# Side chains at a minibinder interface

The target is the protein-tyrosine-phosphatase-like N-terminal domain-containing protein from Serinicoccus.

Target sequence: MSVTAPAAVTAVVDELVTVFEGVFTRAEVAFVVEDSWQDLQSHSRTPHFLTALLRKDARDRLTQMAHYRGLR

Starting binder: MSEEEKRRTERALEREARNPGGIMRLFDLAVEHYERREAVEARARPGDRGSQREIDTLHLLIRLILRVVRRALRRLAQQ

This is the structural model for those sequences.
């Protein structure tokens, strides 16, 4: 978790912070993105596909949780 | 943490994760542990074994909780 994150992680965090403004804090977004990255590292892919998979996995998780958070 | 304790903890977390409210409480708990781990890491002196043990324990708990949350979210998405 506290290992240096690659630029792809930072870029995805910056993007998703904007997407989920008002729903999740930057810390919460970063937490989910970093967790998705750690999970994906165990299933190595090309760097190009890995960034796209990271964005999709993290966004899907945050989207689903946003629905549940809104419903309580 | 022993393997038995991990399994017992995981079963309790799975029980909590049976509904969306429980899932979100577990997510909040994982975030809380993450923030605590960050704080301990920021304050730890080199070679502080107590702090390192706490960091390792929090890391394990965070990963276990998120595994349960991820599984529960997948189950709901498949419904």
């Amino acid at each position: 978790m506290s290992v240096t994150a690659p630029a792809a992680v930072t870029a995805v965090v910056d993007e998703l912070v904007t997407v989920f403004e008002g729903v999740f804090t930057r810390a919460e977004v970063a937490f989910v993105v970093e967790d998705s990255w750690q999970d994906l590292q165990s299933h190595s892919r090309t760097p190009h596909f890995l960034t796209a998979l990271l964005r999709k996995d993290a966004r899907d998780r945050l989207t689903q949780m946003a629905h549940y958070r809104g419903l309580r | 943490m022993s393997e038995e304790e991990k399994r017992r903890t995981e079963r309790a977390l799975e029980r909590e994760a049976r509904n969306p409210g429980g899932i979100m409480r577990l997510f909040d708990l994982a975030v809380e542990h993450y923030e605590r781990r960050e704080a301990v890491e920021a304050r730890a002196r080199p070679g502080d074994r107590g702090s390192q043990r706490e960091i390792d324990t929090l890391h394990l708990l965070i990963r276990l909780i998120l595994r349960v949350v991820r599984r529960a979210l997948r189950r709901l998405a498949q419904q």

All structures and binding outcomes here are computed predictions, not laboratory measurements.

## Along the binder's second helix

What happens with leucine in place of the binder's Met24, together with threonine in place of Leu60?

Prediction: The mutant is expected to be a stronger binder and becomes the best design so far. Leu24 keeps methionine's contacts with target Met65, Tyr68 and Arg69 and adds Arg72, while binder Ile23 settles against Met65 and Tyr68. Position 60, on the third helix, has no lasting contact either way. Better packing is plausible, but neither change can be credited alone.

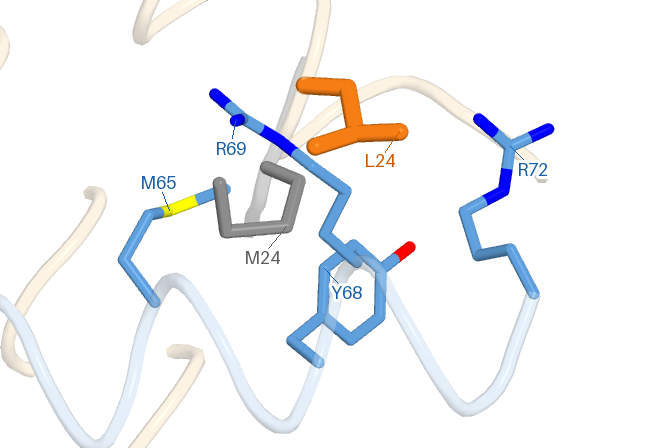
Leucine (orange) in place of Met24 (gray), with target Met65, Tyr68, Arg69 and Arg72 in blue. Dashes in these pictures mark polar contacts in a single prediction; the discussion ignores those that don't recur across predictions.

What about lysine in place of binder Glu38?

Prediction: Predicted affinity is lower than for the best design so far. Glutamate rests against target Met1 and hydrogen-bonds to its backbone, whereas lysine finds no steady partner. That loss seems to outweigh removing a negative charge near target Glu34.

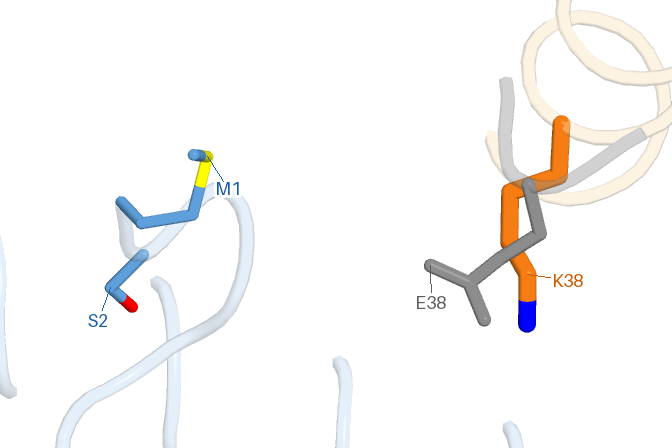
Lysine in place of Glu38, with target Met1 and Ser2.

How does the binder fare with valine in place of Glu35?

Prediction: It is predicted to bind far worse. Glu35 lies against target Ala27, and the valine mutant cannot be placed reliably on the target. Valine's poor fit in helices may matter, since that small contact hardly explains the drop.

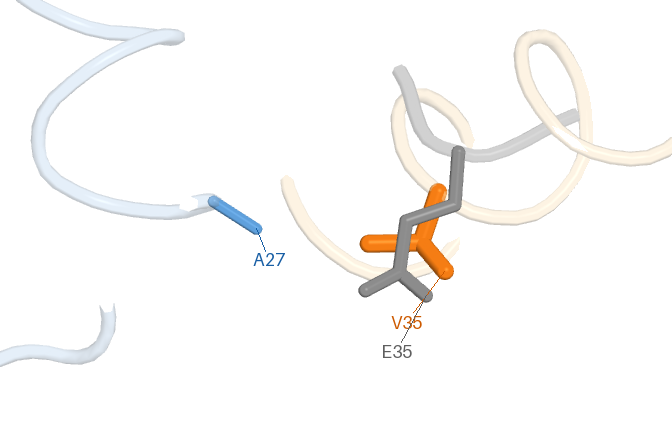
Valine in place of Glu35, with target Ala27.

What does leucine in place of binder Phe27 do?

Prediction: A much weaker binder is expected. The phenylalanine ring sits in a largely hydrophobic patch formed by target Phe24, Glu28, Phe31, Val32 and Met65. With leucine no dependable binding arrangement emerges, suggesting that a smaller, nonaromatic side chain cannot fill the site.

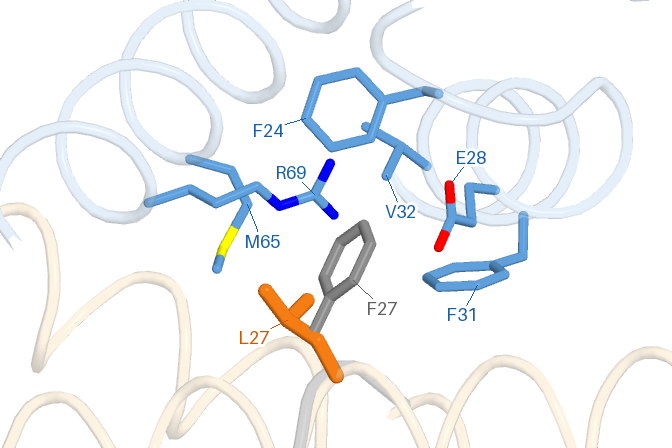
Leucine in place of Phe27, overlaid on the earlier pose with target Phe24, Phe31 and Met65.

And tyrosine in place of the same Phe27?

Prediction: Predicted affinity is far lower. Tyrosine still meets target Phe24, Phe31 and Met65 but loses Glu28 and Val32, and binder Ile23 and Leu24 leave Met65. Its hydroxyl may be hard to accommodate among nonpolar neighbours.

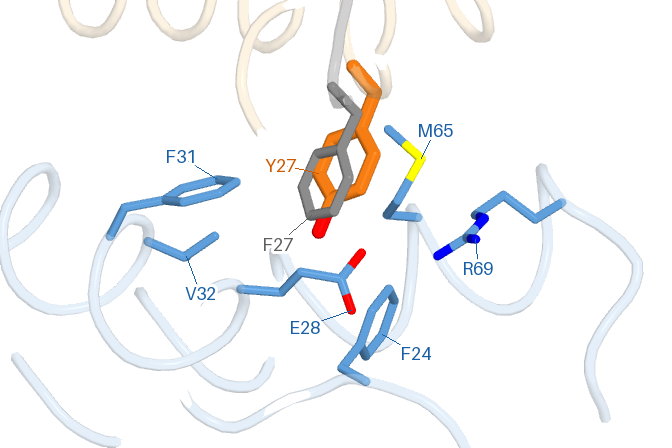
Tyrosine in place of Phe27, with target Phe24, Glu28, Phe31, Val32 and Met65.

What follows from lysine in place of binder Glu41?

Prediction: This mutant is predicted to bind far worse. Glu41 only grazes target Ser2, yet reversing its charge leaves the binder's placement uncertain. The contacts do not explain so large an effect.

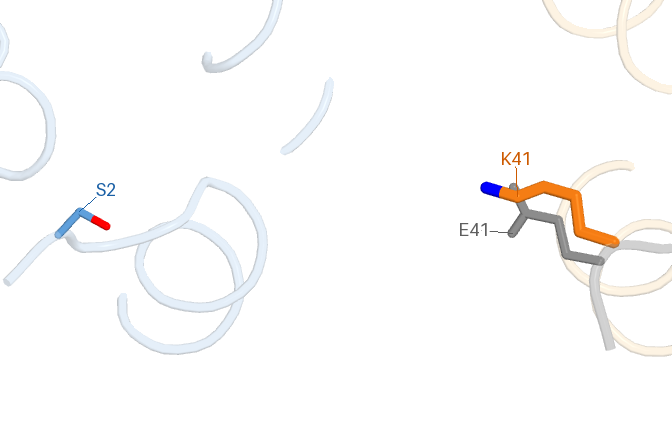
Lysine in place of Glu41, with target Ser2.

How does isoleucine in place of binder Glu38 compare?

Prediction: It is expected to make a much weaker binder. Isoleucine cannot form glutamate's hydrogen bond to target Met1 and holds no lasting contact. Farther away, binder Ile23 and Leu24 lose their packing against target Met65.

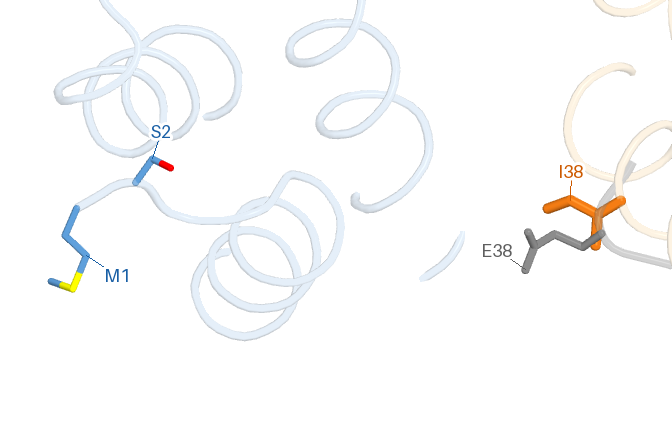
Isoleucine in place of Glu38, with target Met1 and Ser2.

What if the binder has valine in place of Tyr34?

Prediction: Its predicted affinity is much lower. Tyrosine spans target Ala27, Ala30 and Phe31 and hydrogen-bonds to target Glu34. Valine has neither the reach nor the hydroxyl, which may be why no convincing complex emerges.

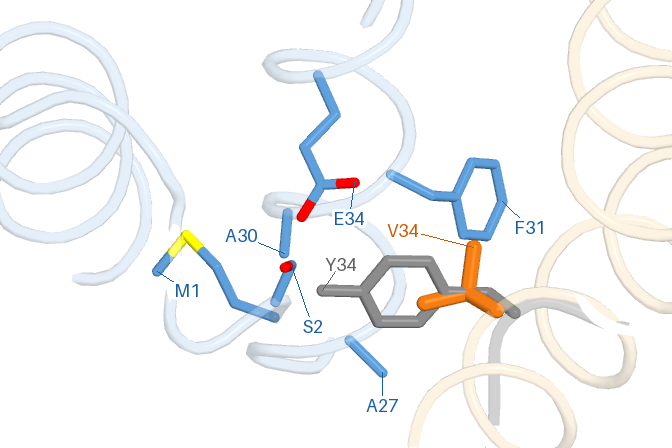
Valine in place of Tyr34, overlaid on the earlier pose with target Ala27, Ala30, Phe31 and Glu34.

What comes of isoleucine in place of binder Phe27?

Prediction: The mutant is predicted to bind far worse. Where phenylalanine nestles among target Phe24, Phe31 and Met65, isoleucine leaves the binder without a well-defined position. As with leucine, hydrophobicity alone appears insufficient.

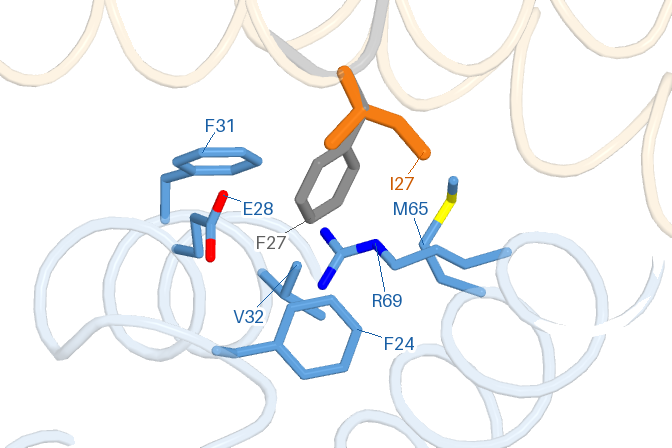
Isoleucine in place of Phe27, overlaid on the earlier pose with target Phe24, Phe31 and Met65.

And leucine in place of binder Glu38?

Prediction: A weaker binder is expected. Leucine also gives up the contact with target Met1. Lysine, isoleucine and leucine all lose the hydrogen bond to that backbone, suggesting a shared cause, and isoleucine may cost more because it suits helices less well.

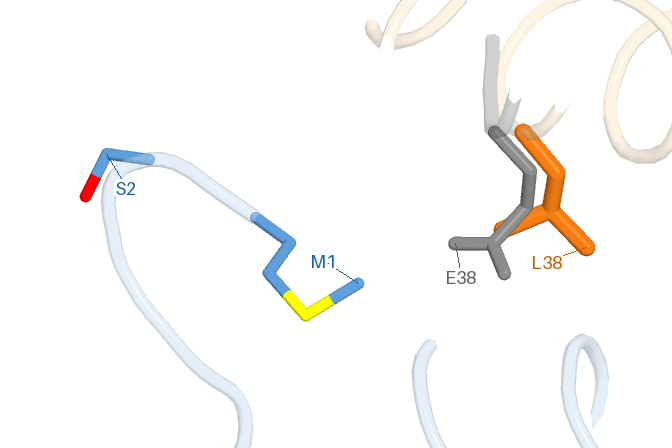
Leucine in place of Glu38, with target Met1 and Ser2.

## The first helix

What is the effect of tyrosine in place of binder Leu13?

Prediction: Predicted affinity is higher, and Tyr13 joins Leu24 and Thr60 in the best design so far. Neither leucine nor tyrosine steadily touches the target here, so the contacts offer no explanation. An effect on the binder's own fold is possible.

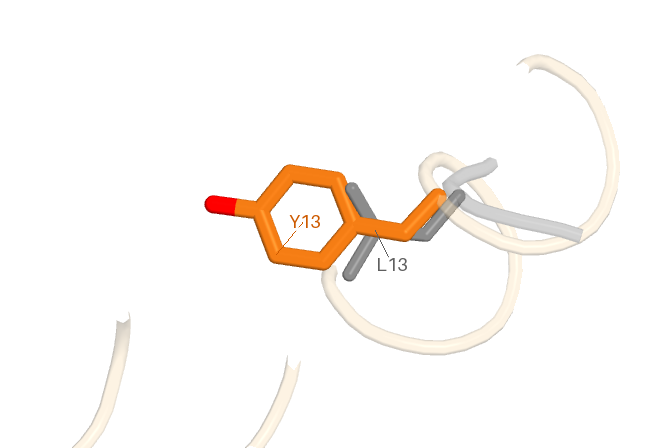
Tyrosine in place of Leu13, with no target residue near enough to draw.

## Facing the target's Phe31 and Met65

How does the binder respond to isoleucine in place of Leu24, combined with asparagine in place of Leu66?

Prediction: It is predicted to bind far worse. Ile24 keeps target Tyr68 and Arg69 and reaches Arg72 but loses Met65, while binder Ile23 leaves Met65 and Tyr68. On the third helix, Asn66 retains leucine's contacts with target Phe31 and Asp35 and adds a hydrogen bond to Asp35. Altered packing at position 24, a polar group beside Phe31, or both could be responsible.

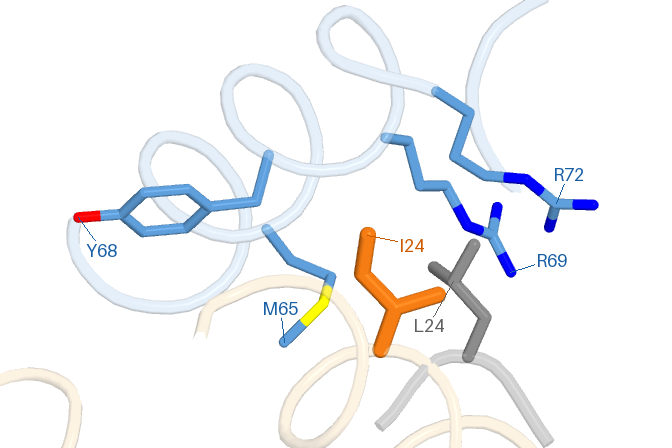
Isoleucine in place of Leu24, with target Met65, Tyr68, Arg69 and Arg72.

What about tryptophan in place of binder Phe27?

Prediction: This mutant is expected to be a much stronger binder, and it becomes the best design so far. Tryptophan keeps the contacts with target Phe24, Glu28, Phe31, Val32 and Met65, extends to Leu62 and hydrogen-bonds to Glu28. Given leucine, isoleucine and tyrosine, the site seems to favor a broad aromatic surface without a hydroxyl at its tip. The indole ring supplies that, along with an NH able to donate a hydrogen bond.

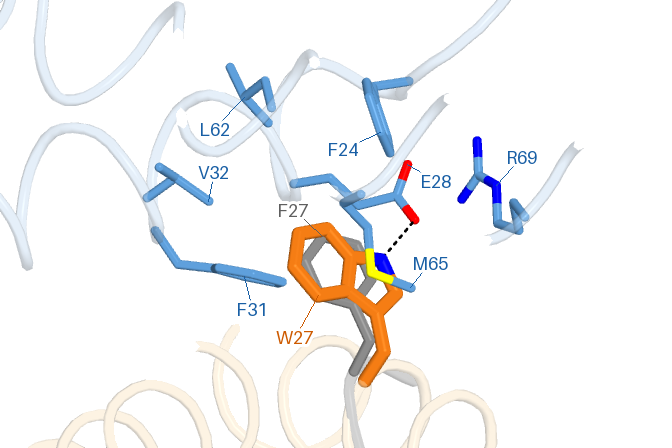
Tryptophan in place of Phe27, with target Phe24, Glu28, Phe31, Val32, Leu62 and Met65.

What happens with alanine in place of binder Val31?

Prediction: Predicted affinity is about the same, so valine stays. Valine presses against target Glu28 and Phe31, which the shorter alanine merely brushes. That packing apparently contributes little.

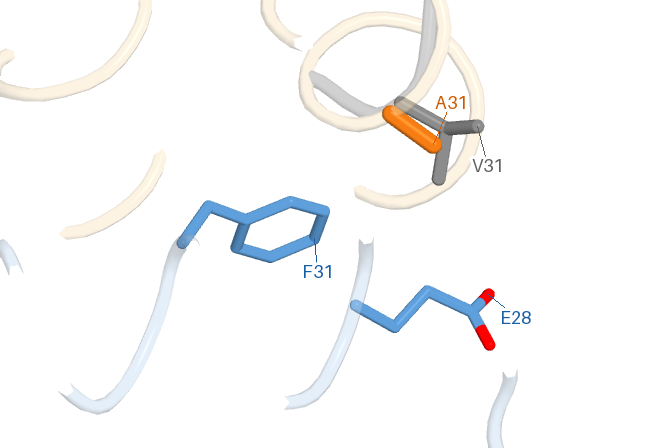
Alanine in place of Val31, with target Glu28 and Phe31.

On the binder's third helix, what does phenylalanine in place of Leu73 do?

Prediction: The mutant is predicted to bind about equally well, and leucine is retained. Both side chains lie against target Gln64, Met65 and Tyr68, although a backbone hydrogen bond with Gln64 disappears. This surface seems to accept either hydrophobic shape.

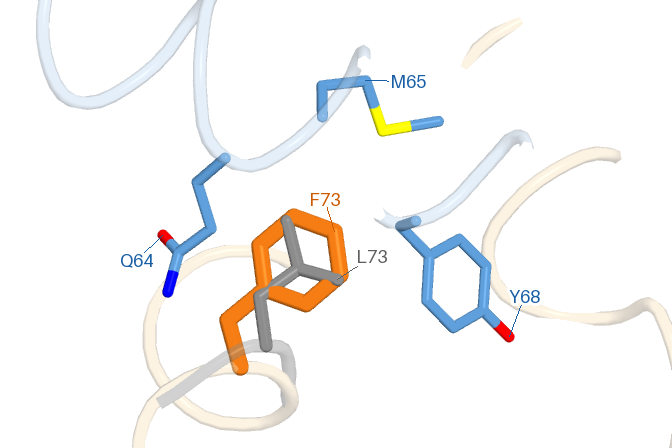
Phenylalanine in place of Leu73, with target Gln64, Met65 and Tyr68.

And threonine in place of binder Val31?

Prediction: A binder of similar strength is expected, and the change is not kept. Threonine resembles valine in shape but is more polar, and it only skims target Glu28 and Phe31. As with alanine, close packing here looks dispensable.

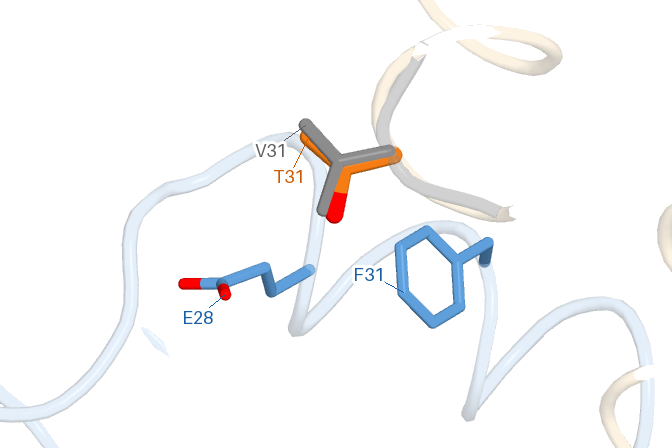
Threonine in place of Val31, with target Glu28 and Phe31.

## Near the target's N-terminus

What follows from lysine in place of binder Glu41, together with proline in place of Arg45?

Prediction: Predicted affinity is essentially unchanged, and neither change is carried forward. Lys41 loses glutamate's faint contact with target Met1 and Ser2, and loop position 45 has no steady partner before or after. Binder Tyr34 and Glu38 also lose their hydrogen bonds to the target. Lys41 alone is predicted to bind far worse in the earlier design, so Pro45, Tyr13 or Trp27 may cushion it here, but these mutants cannot separate them.

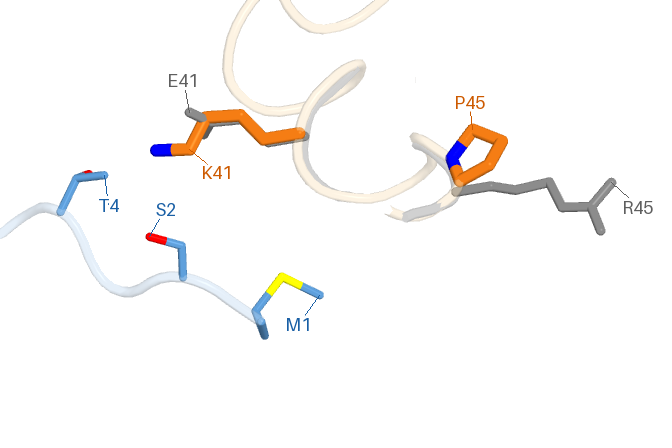
Lysine in place of Glu41 and proline in place of Arg45, with target Met1, Ser2 and Thr4.

## The whole interface

The best design overall carries Tyr13, Leu24, Trp27 and Thr60, and is predicted to bind far better than the starting binder.

Final sequence: MSEEEKRRTERAYEREARNPGGILRLWDLAVEHYERREAVEARARPGDRGSQREIDTLHTLIRLILRVVRRALRRLAQQ

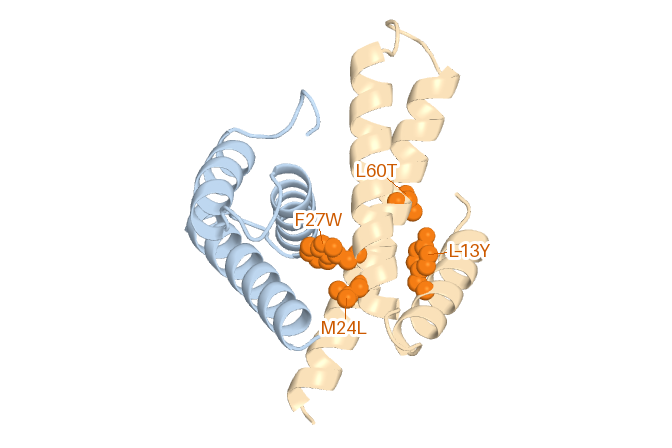
The final complex, with the target pale blue, the binder pale orange and side chains that differ from the start as orange spheres.

What, then, does this target want? Above all, the predictions favor tryptophan at binder position 27, filling the patch around target Phe31, Leu62 and Met65. They also favor an aromatic Tyr34 against target Phe31 and a Glu38 that hydrogen-bonds to the backbone of target Met1. Hydrophobic binder residues Ile23, Leu24, Leu73 and Leu76 gather around target Tyr68. Binder Arg37, Arg63 and Arg70 form salt bridges with the target's acidic residues, though no mutant tests them. Tyr13 is favored without any steady contact, while position 31 tolerates alanine or threonine and position 73 tolerates phenylalanine.

The predictions argue against leucine, isoleucine or tyrosine at binder position 27, valine at 34 or 35, and lysine, isoleucine or leucine at 38. They also disfavor pairing Ile24 with Asn66, and mark Lys41 as a risk that depends on the rest of the binder.